Fitting a nanobody to a DUF2293 domain-containing protein

How does a binder grip a surface where opposite charges sit among greasy side chains? That was the problem posed by this largely helical site on a DUF2293 domain-containing protein from Hyphomicrobiales. Its leucines, methionine and phenylalanine lay among arginines and glutamates, which are costly to bury without polar partners.

Target sequence: MPRTPRKERISRYSHAVVCQHVRKKHPGCPDFAVERIAAEIAGREWKGATLGRAVGIVMQSTLRHLMTEYETLLLHGIDREDARRRVQPKIEAMLAVWKRPPVSAGVVSR

Starting nanobody: EVQLVESGGGLVQAGGSLRLFCAASGFTVSLNNMAWLRQAPGKRREWVALITVFGFTAYAKSVKDRFTISRDNAKNTVSLQMNSLKPEDTAIYFCAKVDYGNDQTYFSWGQGTQVTVSS

Predicted complex (target, then binder):
């Protein structure tokens, strides 16, 4: 039986479920980022968004605000759209790093 | 509950130095972007310094090279070292936790500490 697509669901995702999802899909994501992404997702209601979509949205925002010069650009008066555009390549690079398992210190430098 | 308590303000002569402190509770300073804002009488609140989770720092042009933001993760505090103070630095200074959502930036700030720079 096909599911009824008519209504938008309000979803809530627990902190633990989000952490599990992020660690599985982005094993290179550092623990502090996992905790922050999970806290933001668990602290709000999601209208019409799957967990994967919610994680994608928050992961982009987390990287932009915490791991790039985005806030610095805004502080110096750079337009928001311009600031987003300037930092997007670094966000994409960091996402690629996070999708891979972290490098084991005991293995890599043999 | 997020709480921020600023201290260290006071009266200082132009050219002098002052160090502000911010004690945070209800969250971990090292896991958040933190900022100092200031508001002079009759003026809008403005950013003066930012420190990100990764340790990037940024300063308003008017204070660059004179002010230094830092944090002490063990004490869960943020500091602002202010050197070469000018009368135009006179303001209430606020420590702020920087939050974001949907690409918008939000602040939670304390009651502030008065800095007065006499000529």
């Amino acid at each position: 039986m096909p599911r009824t697509p008519r209504k938008e669901r309000i979803s809530r995702y627990s902190h633990a479920v989000v952490c599990q999802h992020v660690r599985k899909k982005h094993p290179g994501c550092p623990d502090f980022a996992v905790e922050r992404i999970a806290a933001e997702i668990a602290g709000r209601e999601w209208k019409g968004a799957t967990l994967g979509r919610a994680v994608g949205i928050v992961m982009q925002s987390t990287l932009r605000h915490l791991m790039t010069e985005y806030e610095t650009l805004l502080l110096h008066g750079i337009d928001r759209e311009d600031a987003r555009r300037r930092v997007q390549p670094k966000i994409e690079a960091m996402l690629a790093v996070w999708k891979r398992p972290p490098v084991s210190a005991g293995v890599v430098s043999r | 509950e997020v709480q921020l308590v600023e201290s260290g303000g006071g009266l200082v002569q132009a050219g002098g130095s002052l160090r502000l402190f911010c004690a945070a509770s209800g969250f971990t300073v090292s896991l958040n972007n933190m900022a100092w804002l200031r508001q002079a009488p009759g003026k809008r609140r403005e950013w003066v310094a930012l420190i990100t989770v990764f340790g990037f720092t940024a300063y308003a042009k008017s204070v660059k090279d004179r002010f230094t933001i830092s944090r002490d993760n063990a004490k869960n505090t943020v500091s602002l070292q202010m050197n070469s103070l000018k009368p135009e630095d006179t303001a209430i200074y606020f420590c702020a936790k920087v939050d974001y959502g949907n690409d918008q930036t939000y602040f939670s700030w304390g009651q502030g500490t008065q800095v007065t720079v006499s000529s």

Every structure and every shift in binding was computed, and none was checked by experiment. Numbering runs sequentially along each chain, following no antibody scheme.

At the start, the nanobody's CDR1 loop hydrogen-bonded to target Arg36 and His65, CDR2 covered hydrophobic side chains, and framework Trp47 rested on target Leu75. In CDR3, Tyr100 lay against target Arg36, His65 and Leu66, while Asp103 paired with target Arg64 and Arg84.

1. The predicted affinity of the Val98Arg mutant, set against the start, came out ahead. In CDR3, valine had only grazed target Arg36, whereas arginine lay against target Glu71 and formed a salt bridge with it. The longer reach probably helped, even though binder Asp103 lost two salt bridges. This mutant became the current lead.

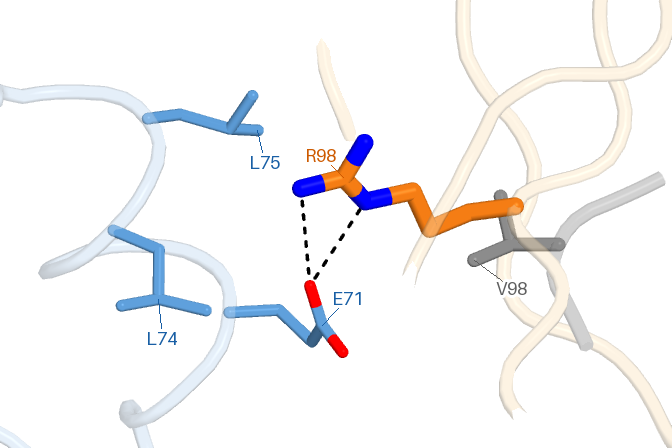
Val98Arg is shown with the old side chain in gray, the new one in orange, and target Glu71, Leu74 and Leu75 in blue. Dashes in these pictures mark polar contacts in a single prediction; the description keeps to bonds found in a majority of the models.

2. With Phe54Ile+Phe56Ser, computed affinity increased. In CDR2, isoleucine kept phenylalanine's hydrophobic contact with target Met67, and neither residue at position 56 had a steady partner. Binder Asp103 now formed salt bridges with target Arg64, Arg80 and Arg84, so the benefit may have been indirect. Both changes were carried forward.

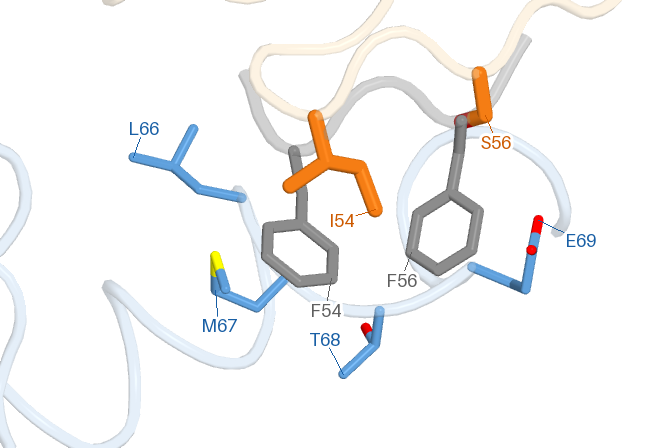
Phe54Ile+Phe56Ser is shown with target Leu66, Met67, Thr68 and Glu69.

3. The Asn32Tyr+Asn33Ser mutant was expected to bind less avidly than the current lead. These CDR1 asparagines had hydrogen-bonded to target Arg36 and the His65 backbone, respectively. Tyrosine merely leaned on that arginine, and the shorter serine made no lasting contact. Losing the two bonds plausibly explained the decline.

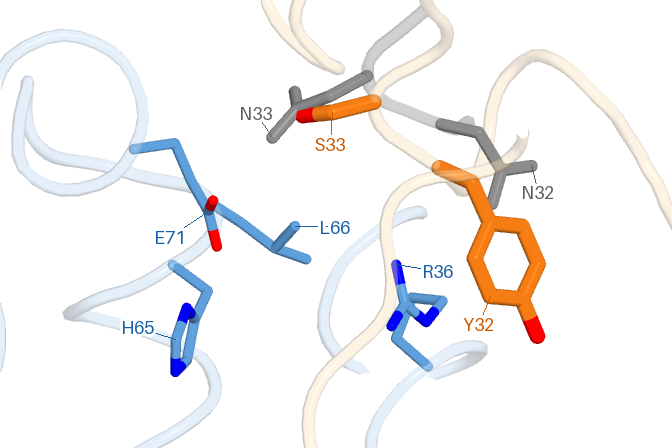
Asn32Tyr+Asn33Ser is shown with target Arg36, His65, Leu66 and Glu71.

4. Leu50Phe came out behind the current lead in modelled affinity. The CDR2 ring kept leucine's contact with target Leu75 and added Glu71, but binder Asp103 lost all three salt bridges. The extra bulk may have shifted how the nanobody sat.

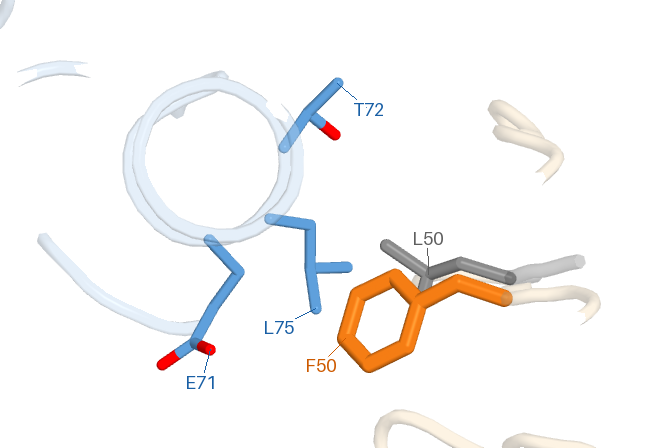
Leu50Phe is shown with target Glu71, Thr72 and Leu75.

5. With Tyr100Arg+Phe107Val, predicted affinity decreased sharply. Tyrosine had hydrogen-bonded to target Arg36 and covered His65 and Leu66. Arginine bonded to the target's Arg36 backbone and paired with Glu40, but brought its positive charge close to that of Arg36. Valine, also in CDR3, lost phenylalanine's contact with target Leu75. Repulsion and lost packing could both have contributed.

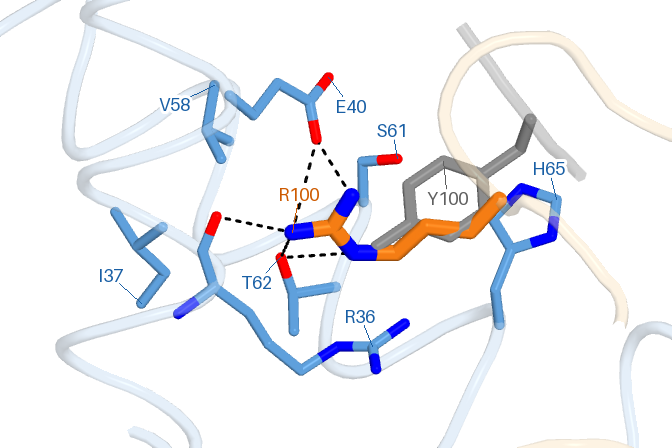
Tyr100Arg is shown with target Arg36, Glu40, Thr62 and His65.

6. The Tyr59Gln+Phe107Arg mutant was expected to bind about as well as the current lead, which stayed in place. Tyrosine in CDR2 had brushed target His76, and phenylalanine had rested on target Leu75. Neither replacement found a steady partner, though binder Ala58 picked up both target residues, perhaps compensating.

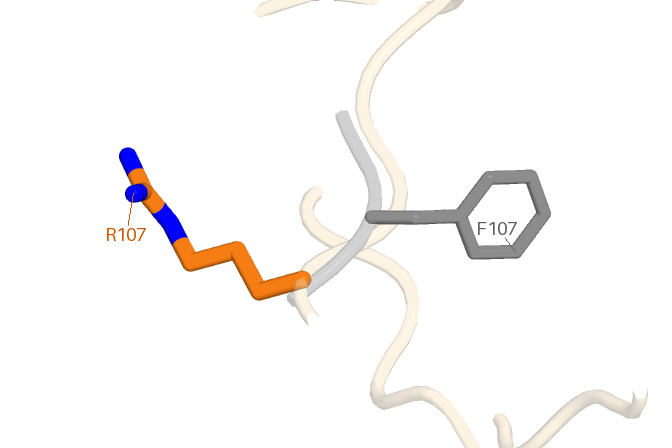
Phe107Arg is shown with the old binder laid onto the new pose and no target residue near enough to draw.

7. The computed affinity of Arg98Tyr+Tyr100Lys came out far behind that of the current lead. Tyrosine at 98 touched target Glu71 without the former salt bridge. Lysine at 100 paired with target Glu40 and still met His65, but gave up the Arg36 hydrogen bond and Leu66 contact. The new charge pair apparently could not cover the losses.

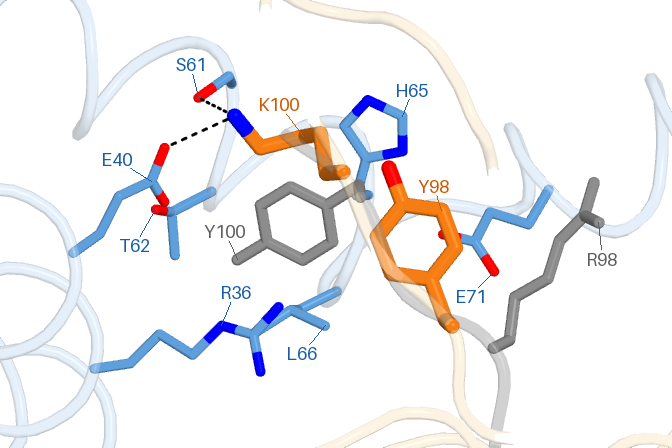
Arg98Tyr+Tyr100Lys is shown with target Arg36, Glu40, His65, Leu66 and Glu71.

8. With Tyr100Leu+Gln104Asp, modelled affinity decreased. Leucine nestled among target Arg36, Glu40, Thr62, His65 and Leu66, but had no hydroxyl to reproduce tyrosine's hydrogen bond. Binder position 104 only skimmed target His65, before and after. The missing bond may have mattered, as may the CDR2 contacts lost with target Phe32 and Met67.

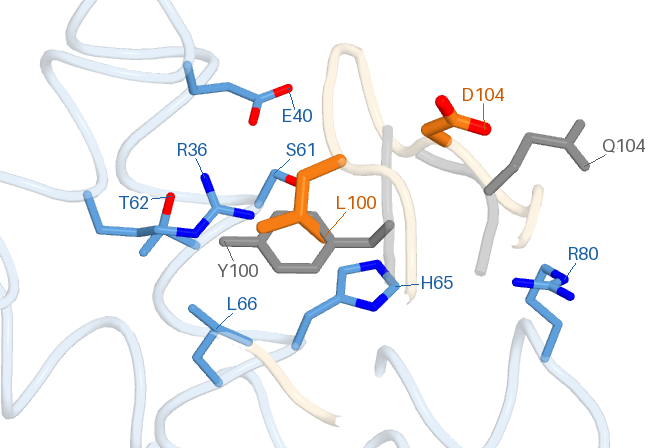
Tyr100Leu+Gln104Asp is shown with target Arg36, Glu40, His65, Leu66 and Arg80.

9. The Tyr100His+Asp103Thr mutant was predicted to bind far less avidly than the current lead. Histidine hydrogen-bonded to target Arg36 and Ser61 but no longer covered Leu66. Aspartate had paired with target Arg64, Arg80 and Arg84, whereas neutral threonine scarcely reached Arg80. Leaving that positive cluster without its partner was probably costly, though the two changes were not separated.

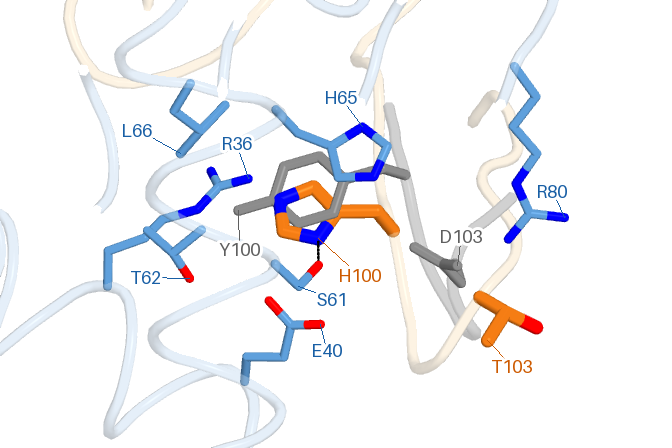
Tyr100His+Asp103Thr is shown with target Arg36, Ser61, His65 and Arg80.

10. Set against the current lead, Leu50Val+Tyr100His came out behind in predicted affinity. Valine preserved the contact with target Leu75. Histidine this time lay on target His65 and Leu66 but missed tyrosine's bond to Arg36. Binder Trp47, Val53 and Phe107 each lost a contact too, suggesting a looser fit with the smaller pair.

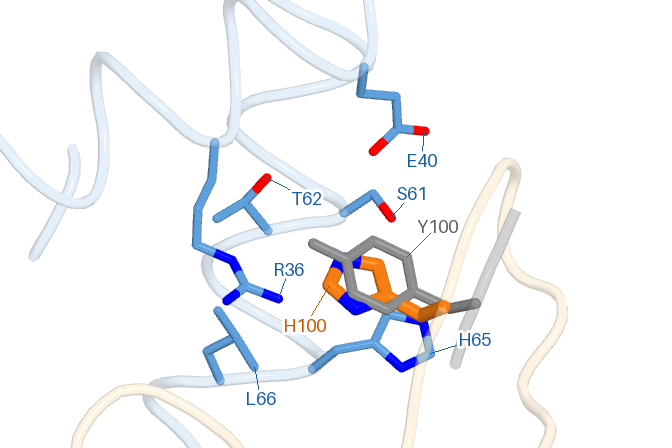
Tyr100His is shown with target Arg36, His65 and Leu66.

11. With Asn33Lys+Ile54Met, computed affinity fell steeply. Asparagine had bonded to the target's His65 backbone, and isoleucine had rested on target Met67. The mutant could not be placed reliably on the target, so no new contacts could explain the result.

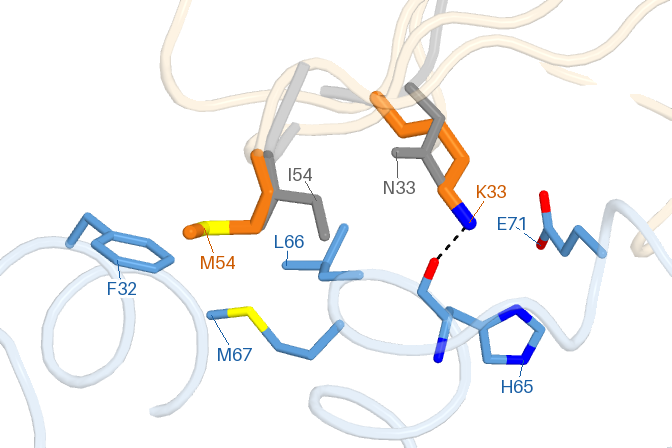
Asn33Lys+Ile54Met is shown with target Phe32, His65, Leu66 and Met67.

12. The Leu31Thr+Thr105Ser mutant was expected to bind more avidly than the current lead. In CDR1, threonine kept leucine's contact with target Phe32, although the backbone bond to target Arg36 disappeared. In CDR3, serine retained the hydrogen bond to target Glu71 and added one to His65, perhaps because shedding a methyl group freed its hydroxyl. Binder Trp47 also gained a bond to the target's Leu75 backbone. Both changes were carried forward.

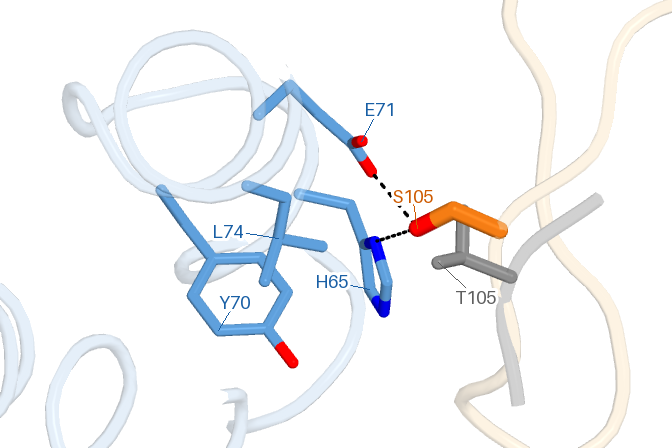
Thr105Ser is shown with target His65, Tyr70, Glu71 and Leu74.

13. The modelled affinity of Asn33Val+Ser105Lys came out far behind that of the current lead. The original side chains had supplied hydrogen bonds to target His65 and Glu71. Valine's side chain cannot form such bonds, and lysine is much longer than serine, but without a trustworthy model of the complex any explanation remained conjecture.

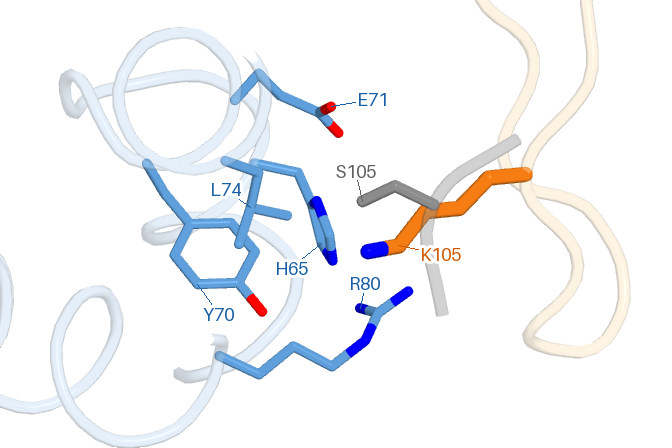
Ser105Lys is shown with target His65, Tyr70, Glu71 and Arg80.

14. With Asn32Asp+Tyr59Phe, predicted affinity decreased. Aspartate turned the hydrogen bond with target Arg36 into a salt bridge, while position 59 still only grazed target His76. Binder Leu50 slipped away from target Glu71, but the contacts did not clearly explain the decline.

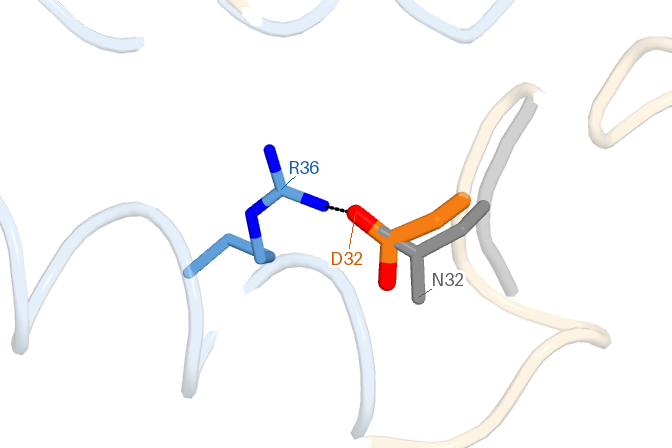
Asn32Asp is shown with target Arg36.

15. The Thr31Ile+Asn102Gly mutant was expected to bind less tightly than the current lead. Isoleucine met target Phe32 as threonine had. In CDR3, glycine exchanged faint contacts with target Glu40 and Arg44 for an equally faint one with Ser61. These differences explained little, though glycine may have made the loop more flexible.

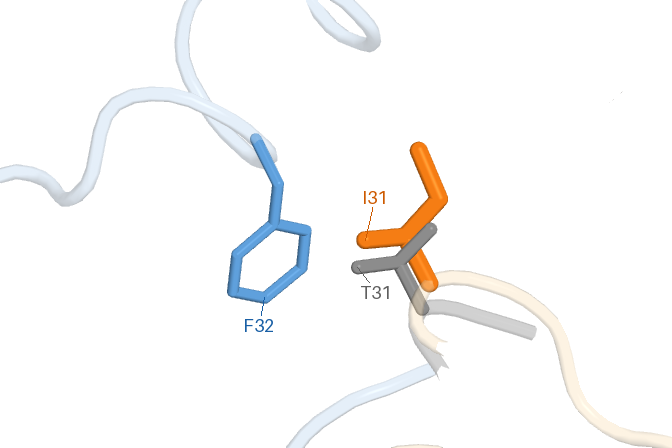
Thr31Ile is shown with target Phe32.

16. Thr31Tyr+Tyr100Arg came out far behind the current lead in computed affinity. Tyrosine at 31 stayed on target Phe32 and bonded through its backbone to target Arg36. At 100, arginine replaced a hydrogen bond to that same residue with a nearby like charge, and binder Asp99 lost its salt bridge there. Repulsion again seemed a likely contributor.

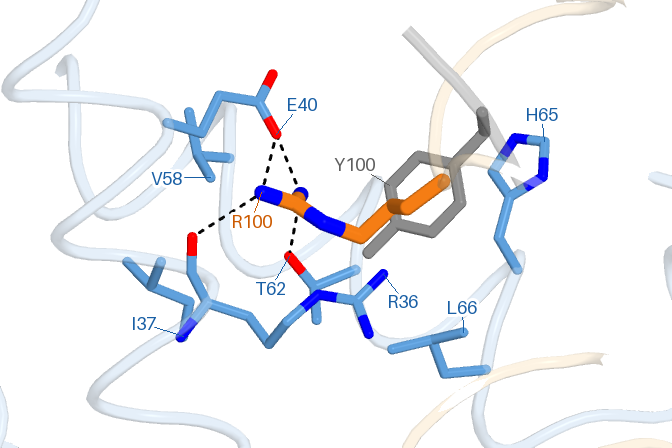
Tyr100Arg is shown with target Arg36, Glu40, His65 and Leu66.

17. With Asn33Tyr alone, predicted affinity decreased greatly. The ring lay against target Glu71, and the hydrogen bond to the target's His65 backbone was gone. Three CDR2 residues, Leu50, Ile54 and Ser56, also lost contacts. The compact amide apparently fitted where a large ring disturbed its neighbors.

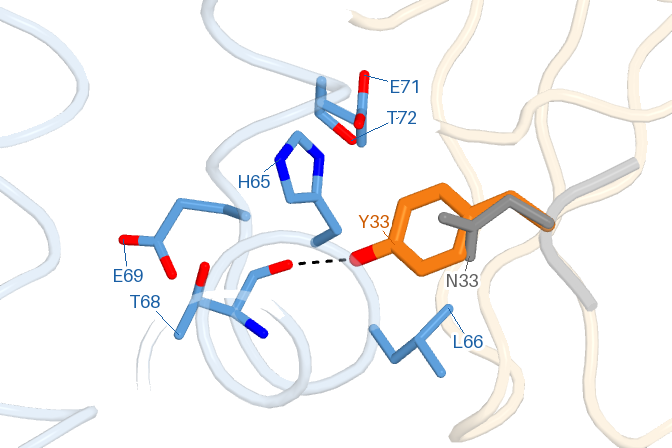
Asn33Tyr is shown with target His65, Leu66, Glu69 and Glu71.

18. The Arg98Leu mutant was expected to bind much as the current lead did, and was not adopted. Leucine lost the salt bridge to target Glu71 but still lay against that residue. This suggested that reach and packing mattered more here than charge.

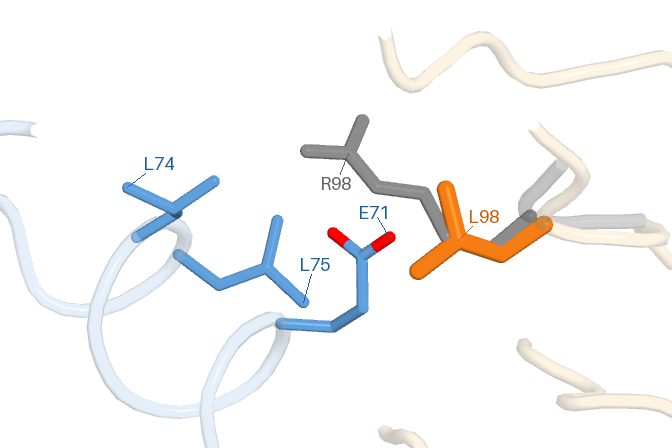
Arg98Leu is shown with target Glu71, Leu74 and Leu75.

The best design in the series was mutant 12, which carried Leu31Thr+Phe54Ile+Phe56Ser+Val98Arg+Thr105Ser. Its predicted binding was far better than that of the start, and its interface was modelled with confidence.

Final sequence: EVQLVESGGGLVQAGGSLRLFCAASGFTVSTNNMAWLRQAPGKRREWVALITVIGSTAYAKSVKDRFTISRDNAKNTVSLQMNSLKPEDTAIYFCAKRDYGNDQSYFSWGQGTQVTVSS

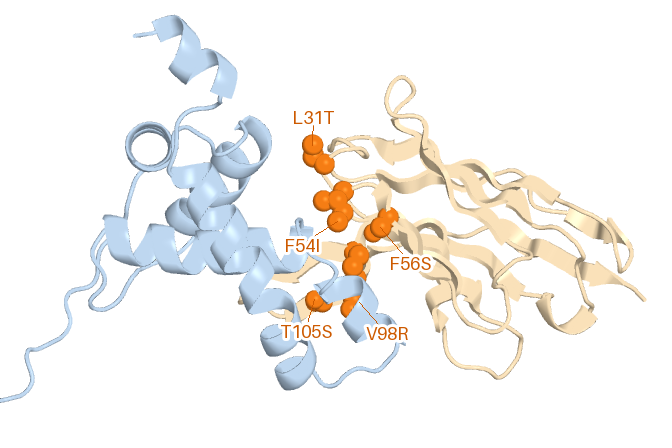
The whole final complex is shown with the target in pale blue, the binder in pale orange, and side chains that differ from the start as orange spheres.

So what did this target want from a binder? The predictions favored well-placed polar groups, most clearly the compact amide of binder Asn33 against the target's His65 backbone. They also favored Tyr100, whose ring and hydroxyl served target His65, Leu66 and Arg36. Every mutant replacing it fell behind, although each carried a second change. Paired changes likewise supported an acidic Asp103 facing the target's arginine cluster, a neutral Asn32 beside target Arg36, and a small Ser105 between target His65 and Glu71.

Around these, the predictions favored moderate bulk, with binder Leu50 on target Leu75, binder Ile54 on target Met67, and arginine or leucine at 98 reaching target Glu71. They argued against large rings at binder positions 33 and 50, a positive charge at 100, and trading an existing hydrogen bond for a salt bridge on the assumption that it must be stronger.